The target is hydrogenase maturation factor HypA from Planctomycetota: MSIVEALIEQVEGEVARAGAAGKVTRLSLSIGRLSGVQPDSIRFAFELLSPGTLVENAALEIEEPPAVCVCAGCGARTELDDFCLECPSCGSRDISIQGGREMLLQTIDLDEE

The starting binder is an antibody Fv, with each chain numbered sequentially: VH: EVQLVQSGAEVKKPGASVKVSCKASGYDISVYSTYWVRQAPGQGLEWIGEIDPFFNYLNFNEKFKSRATLTVDTSTSTAYLELSSLRSEDTAVYYCARDHILGYWGQGTLVTVSS VL: DIQMTQSPSSLSASVGDRVTITCKASQNVNFFLAWFQQKPGKAPKGLIRSASTLQSGVPSRFSGSGSGTDFTLTISSLQPEDFATYYCQQRYSYPYTFGQGTKVEIK

Folding the sequences together gives this model.
């Protein structure tokens, strides 16, 4: 199932479970910078797949949390746009990469009657 | 009008390969996932795998992963399933489907594997 | 793999009867559950997505309910054209497994 199709099915289920009615006006997503998914690709596919569904014409808001490289060698904390194998500051390979991989539906806003 | 038109029936020997085509019309095949399902005679439905040409990933039922190949040719608007090392238990009708709101399936392709 | 078990495997009913088919998942699939109808010699046809969302053009006598592991397809007043086999499918995790099917025969 495509990422956007899964999103639409998730929204349908959440709205039905809540007993809500009406059109979705806004969706808020969190897509981490190391998720491997570009927000613009999500926006493009959403525009093509949303017609005829309850998310048709919904505003799509995307937050892009960074990952952080935490170095055990020098203690530096560096925001990452891409994966690293070593600390950007000191070159140590004793690092951990925190966050930046999420793909989450955060909120659904409805046009209630 | 969205349509998926599949290639004709095939008869194969054990050990051969088969390639089933699924021509899409009425939509851009490059944006949607296409998945494949088979049904052995008198049996239920079995999900084989899917291809997403837009996000560039493949997912397979592990049962088929070593023998199945899924491709999409966007220039001809056609999806393909190739299944190799055929056995008699691969005799089935093979369906393609567009993975959006469940709505559209091909007509099916009978593949018969017999010695 | 998530196993999907349908009940009953087959049934016979009269036109106008209320028909209920159940589908049980071996683990939680939330609401990622679809129902399909298949007539002899034809491709499956989607009836219901997301457990309860009716597909466009599907008669309102069809309805779906449930979440998690237990799901129900209901035909409120069976019609002659409803003679078919019905399948549930979970769409929660790969592989997207189907139930074994429920054959509905019209008396």

Every structure and outcome here is a computed prediction, with no binding measurements behind it.

Does the heavy V31→I + D52→M candidate hold the target more tightly? Seemingly not; its predicted grip loosens sharply. In the parent sequence, heavy V31 rests against target L48, while heavy D52 only grazes target S2. Both replacements are bulkier and might crowd the interface, but the model cannot place this candidate reliably, so the cause stays open.

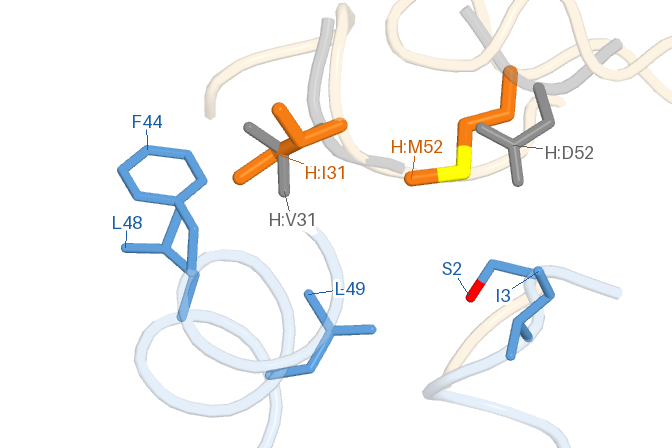
Heavy V31→I + D52→M overlaid on the parent pose near target S2 and L48, with old side chains gray, new ones orange and target residues blue. These views use one predicted model apiece and draw its polar contacts as dashes; some don't hold up in repeat predictions, and the text doesn't count them.

Does heavy F55→L + light Y94→A weaken the interaction? Yes, the prediction is far weaker, with no dependable pose. Heavy F55 normally nestles among target I3, V4, S41, I42 and A45, and light Y94 hydrogen-bonds to the target's M1 backbone. Leucine may underfill that largely hydrophobic patch, and alanine has no hydroxyl to offer.

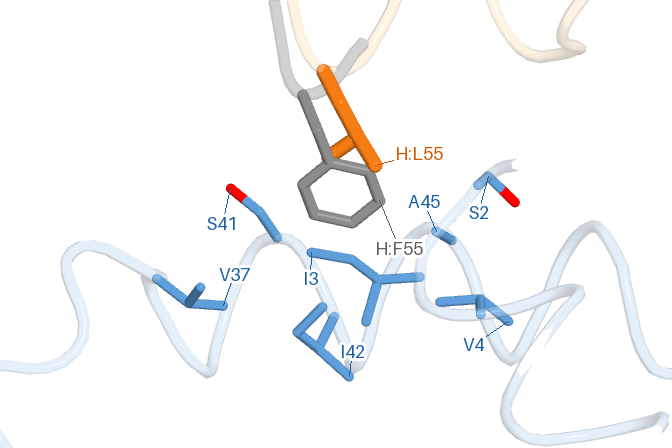
Heavy F55→L beside target I3, V4, S41, I42 and A45.

If we make heavy F54→L + heavy H100→Y + light Y92→N, do we lose affinity? Yes, predicted affinity falls. Heavy F54 covers target S41, F44 and A45, heavy H100 hydrogen-bonds to target E5 and the L49 backbone, and light Y92 has no consistent contact. The candidate's placement is too uncertain to show which mutation matters.

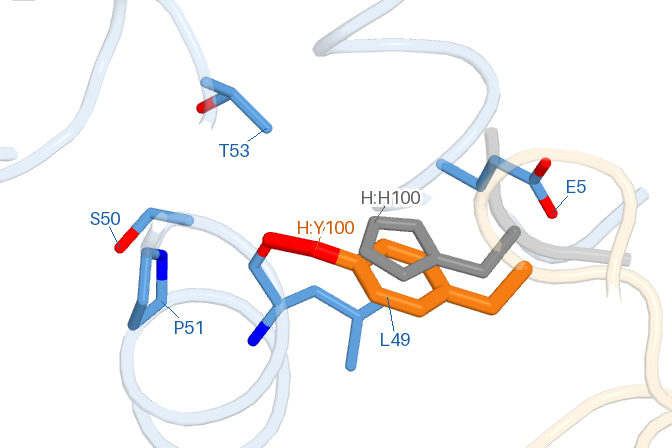
Heavy H100→Y near target E5 and L49.

Should we expect heavy Y32→L + F54→L to leave binding intact, or change it? Change it, for the better, the model says. Heavy Y32 reaches only target L49, whereas leucine meets A45, L48 and L49, plausibly a better fit to this greasy helix face. Heavy L54 keeps only target S41, and heavy D99 lets go of M1, but heavy S33 gains a hydrogen bond to target E5. This becomes the parent sequence.

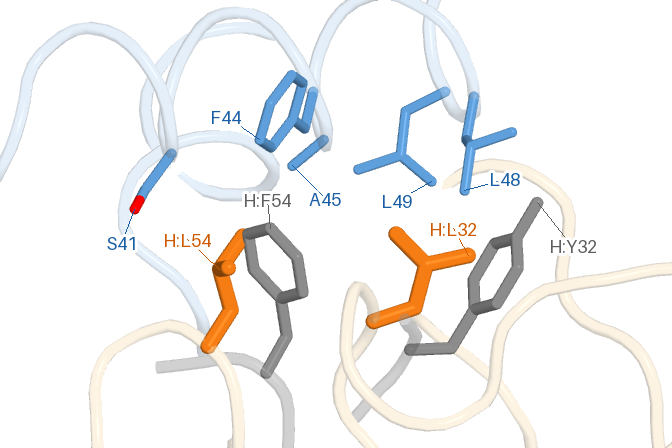
Heavy Y32→L + F54→L alongside target S41, F44, A45, L48 and L49.

Is binding gained or reduced with heavy S33→N + light R49→K + light S50→K? Greatly reduced, by prediction, and no clear pose emerges. Heavy S33 bonds to target E5, while light R49, a framework residue, and light S50 hold target E12 through a salt bridge and a hydrogen bond. Lysines add positive charge near that glutamate, so geometry may matter more here than charge alone.

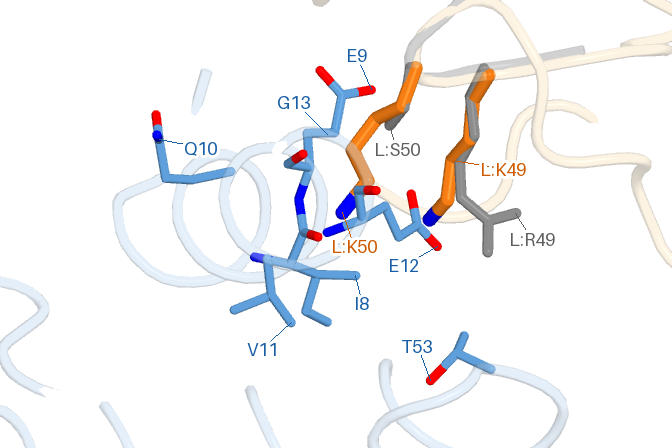
Light R49→K + S50→K overlaid on the parent pose near target E9 and E12.

Which way does heavy F55→M + heavy I101→W + light R49→G shift affinity? Downward; it likely drops steeply. The structure is uncertain, but the risks are easy to see. Methionine removes the ring lying against target I3, V4, V37 and I42, tryptophan may overfill isoleucine's place among target E5, I8, E9 and L49, and glycine cannot form the E12 salt bridge.

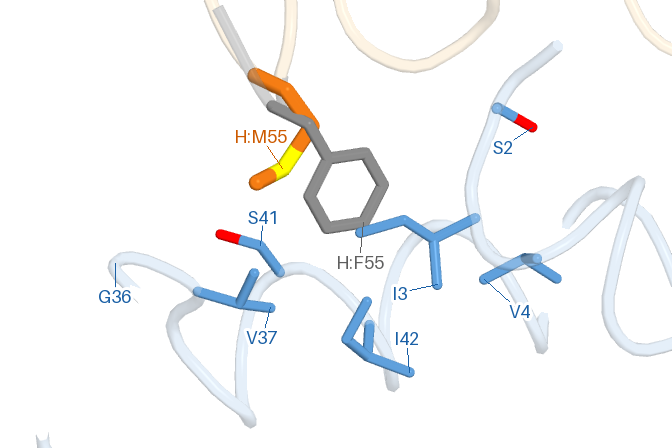
Heavy F55→M near target I3, V4, V37 and I42.

Does the heavy H100→Y + light R91→S candidate hold on more tightly? Seemingly not; its modelled grip loosens. The tyrosine, in CDR-H3, keeps histidine's contact with target M1 and its backbone hydrogen bond to E5. Light R91 lies against target M1 and forms a salt bridge with E9, whereas serine scarcely reaches either. That lost charge pair is a plausible cause.

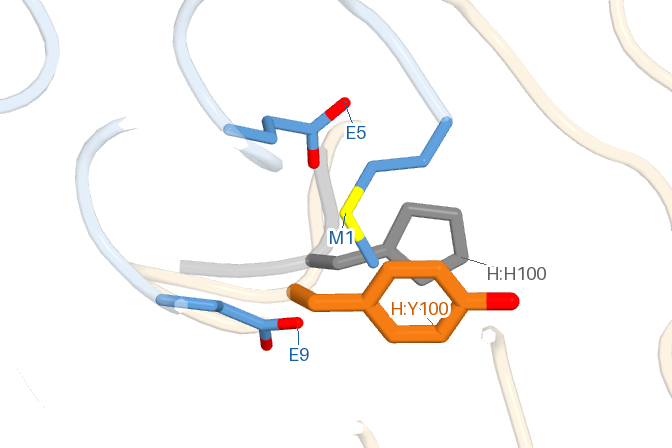
Heavy H100→Y with target M1, E5 and E9.

Does heavy H100→Y + L102→R weaken the interaction? No, it is predicted to tighten. Heavy Y100 preserves the contacts with target M1 and E5. Heavy L102 only skims target L48, L49 and P51, but the longer arginine leans on P51 and hydrogen-bonds to its backbone. Since Y100 appears in both this candidate and the previous one, their difference points to gaining heavy R102, keeping light R91, or both. The pair is carried forward.

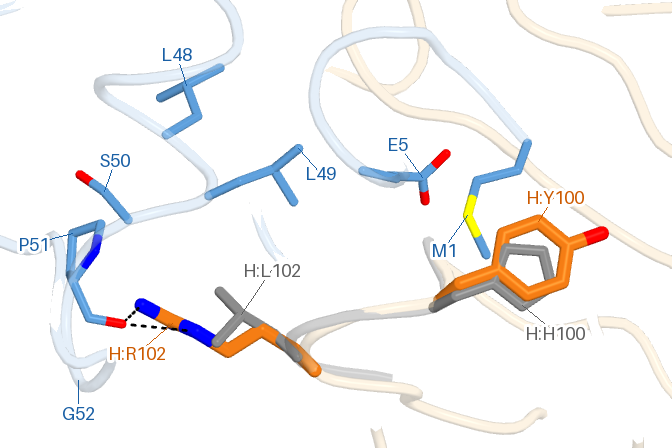
Heavy H100→Y + L102→R near target M1, E5, L49 and P51.

If we make heavy V31→D + P53→L + Y57→F, do we lose affinity? No, the model says we gain it. Heavy D31 touches target F44 and L48 as valine does, and heavy 53 has no lasting contact either way. Heavy F57 stays against target M1 and S2 but gives up tyrosine's hydrogen bond to the M1 backbone. Light S50 adds a backbone hydrogen bond to target E9. These small shifts do not clearly explain the gain, but all three mutations join the parent sequence.

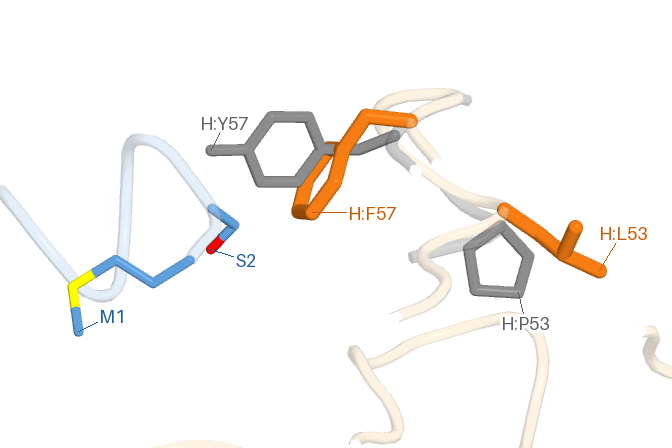
Heavy P53→L + Y57→F with target M1 and S2.

Should heavy L54→S + Y100→W leave binding intact, or change it? The prediction is a change for the worse. Heavy L54 by now spans target S41, F44 and A45, while the small, polar serine merely brushes S41. Tryptophan keeps target M1 and the backbone bond to E5 but no longer nestles against that glutamate, and heavy S33 loses its E5 bond. Either site could be responsible.

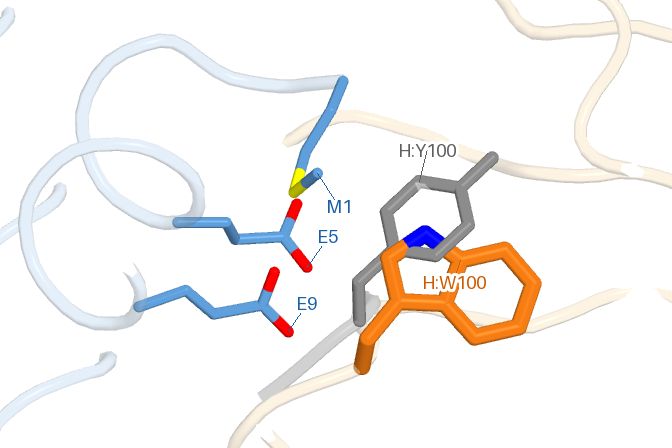
Heavy Y100→W beside target M1, E5 and E9.

Is binding gained or reduced with heavy D31→M + light F31→L? Reduced, as modelled. Methionine retains aspartate's contacts with target F44 and L48. In CDR-L1, light F31 stretches across target Q10, G13, E14 and R17, but leucine reaches only G13. Glycine leaves a flat spot on a helix, which a broad ring probably covers better.

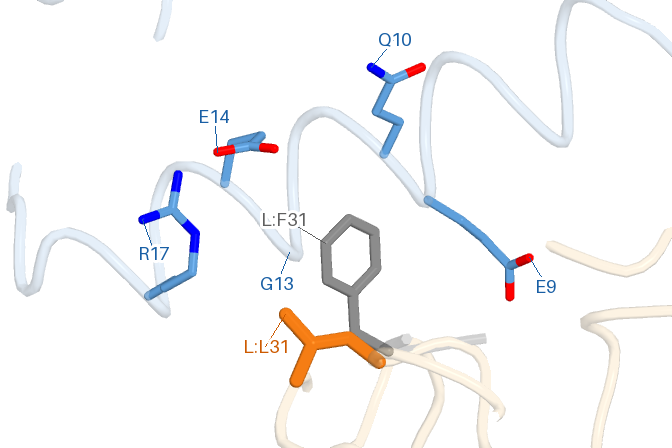
Light F31→L against target Q10, G13, E14 and R17.

Which way does heavy Y100→F + light F31→N move affinity? Downward; it likely drops. Light N31 gains a hydrogen bond to the target's E9 backbone but keeps only G13 of the ring's contacts, again suggesting that coverage matters. Heavy F100 holds target M1 and the backbone bond to E5, yet sits less snugly against E5, and the heavy S33 bond disappears.

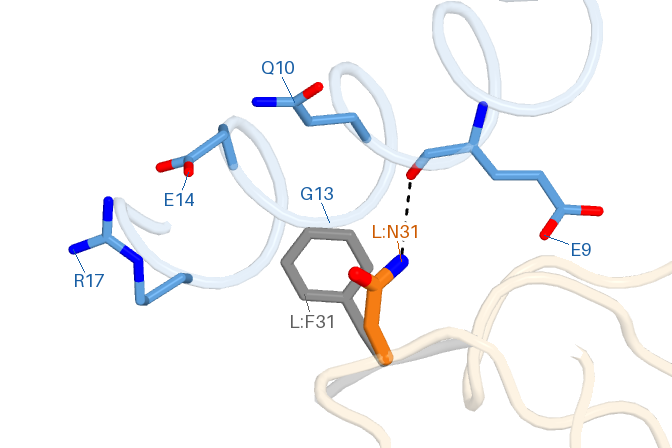
Light F31→N near target E9, Q10, G13, E14 and R17.

Does the light F32→V + T53→S candidate grip more tightly? Seemingly not; its predicted grip stays similar. Valine gives up phenylalanine's contact with target Q10 and hardly meets E9, while serine touches target E12 just as threonine does. This ring appears more dispensable than its neighbor, light F31. The parent sequence stays as it is.

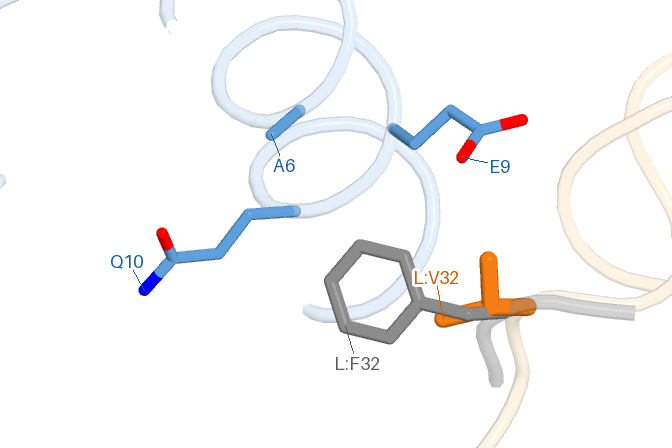
Light F32→V beside target A6, E9 and Q10.

Does heavy D52→Q + F55→I weaken the interaction? Yes, severely, according to the model. Glutamine, like aspartate, only grazes target S2. Heavy F55 touches target S2, I3, V4, V37, S41, I42 and A45, but isoleucine keeps just S2, and heavy F57 also comes away from target M1 and S2. Emptying that hydrophobic patch is the likelier cause.

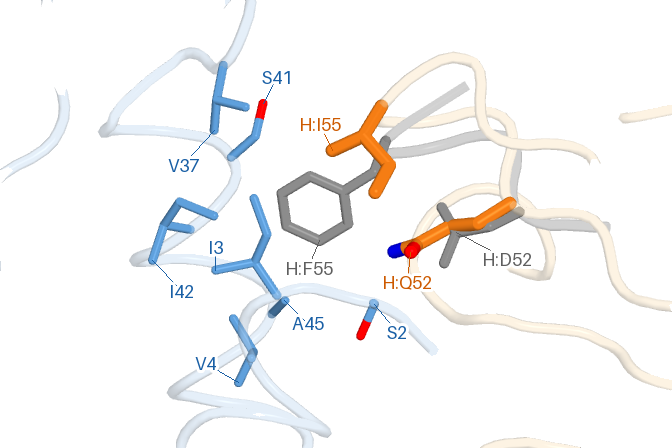
Heavy D52→Q + F55→I near target S2, I3, V4, V37 and I42.

If we make heavy I101→V + light S52→E + light R91→G, do we lose affinity? Yes, predicted affinity falls sharply, and the pose is unresolved. Valine shortens a side chain seated among target E5, I8 and L49, and glycine removes the E9 salt bridge. Light S52 only skirts target A16, but glutamate there adds negative charge near an already acidic helix. Any of these could contribute.

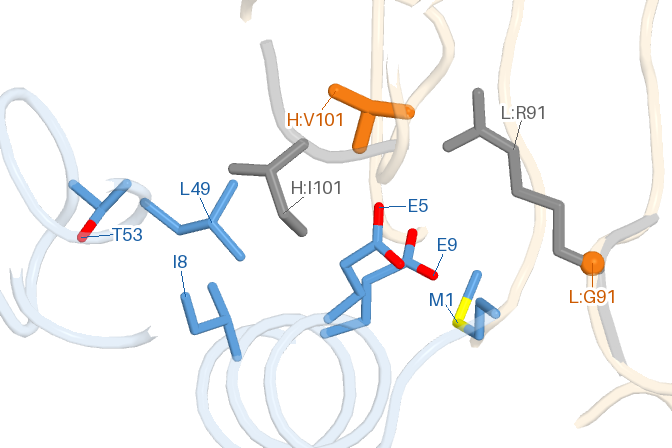
Heavy I101→V + light R91→G overlaid on the parent pose near target M1, E5, I8, E9 and L49.

The best design carries heavy V31→D + Y32→L + P53→L + F54→L + Y57→F + H100→Y + L102→R with an unchanged light chain. It has a confidently modelled interface and is predicted to bind far better than the start: VH: EVQLVQSGAEVKKPGASVKVSCKASGYDISDLSTYWVRQAPGQGLEWIGEIDLLFNFLNFNEKFKSRATLTVDTSTSTAYLELSSLRSEDTAVYYCARDYIRGYWGQGTLVTVSS VL: DIQMTQSPSSLSASVGDRVTITCKASQNVNFFLAWFQQKPGKAPKGLIRSASTLQSGVPSRFSGSGSGTDFTLTISSLQPEDFATYYCQQRYSYPYTFGQGTKVEIK

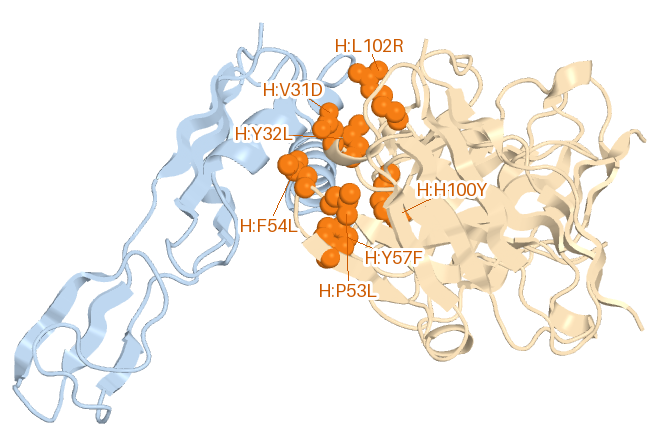
The final complex, with the target pale blue, the binder pale orange and the mutated side chains as orange spheres.

What does this target want? Since mutations always come in groups, single-position preferences are inferences. The predictions favor phenylalanine at heavy 55, against target I3, V4, V37 and I42, and at light 31, over target G13. They favor leucines at heavy 32 and 54 along the F44–L49 helix face, and isoleucine at heavy 101 between target I8 and L49.

Among polar contacts, they favor arginines at light 91 and 49 for target E9 and E12, with serines at heavy 33 and light 50 bonding to E5 and E12. Heavy Y100 beside target M1 and E5 works in combination with heavy R102 reaching the P51 backbone, while heavy E50 and light Y94 and Y96 hold the M1 backbone.

Light 32 and 53 appear to tolerate smaller side chains. The changes to avoid are those that recur in poorer predictions: replacing the ring at heavy 55 or light 31, resizing heavy 101, or giving up either salt-bridging arginine.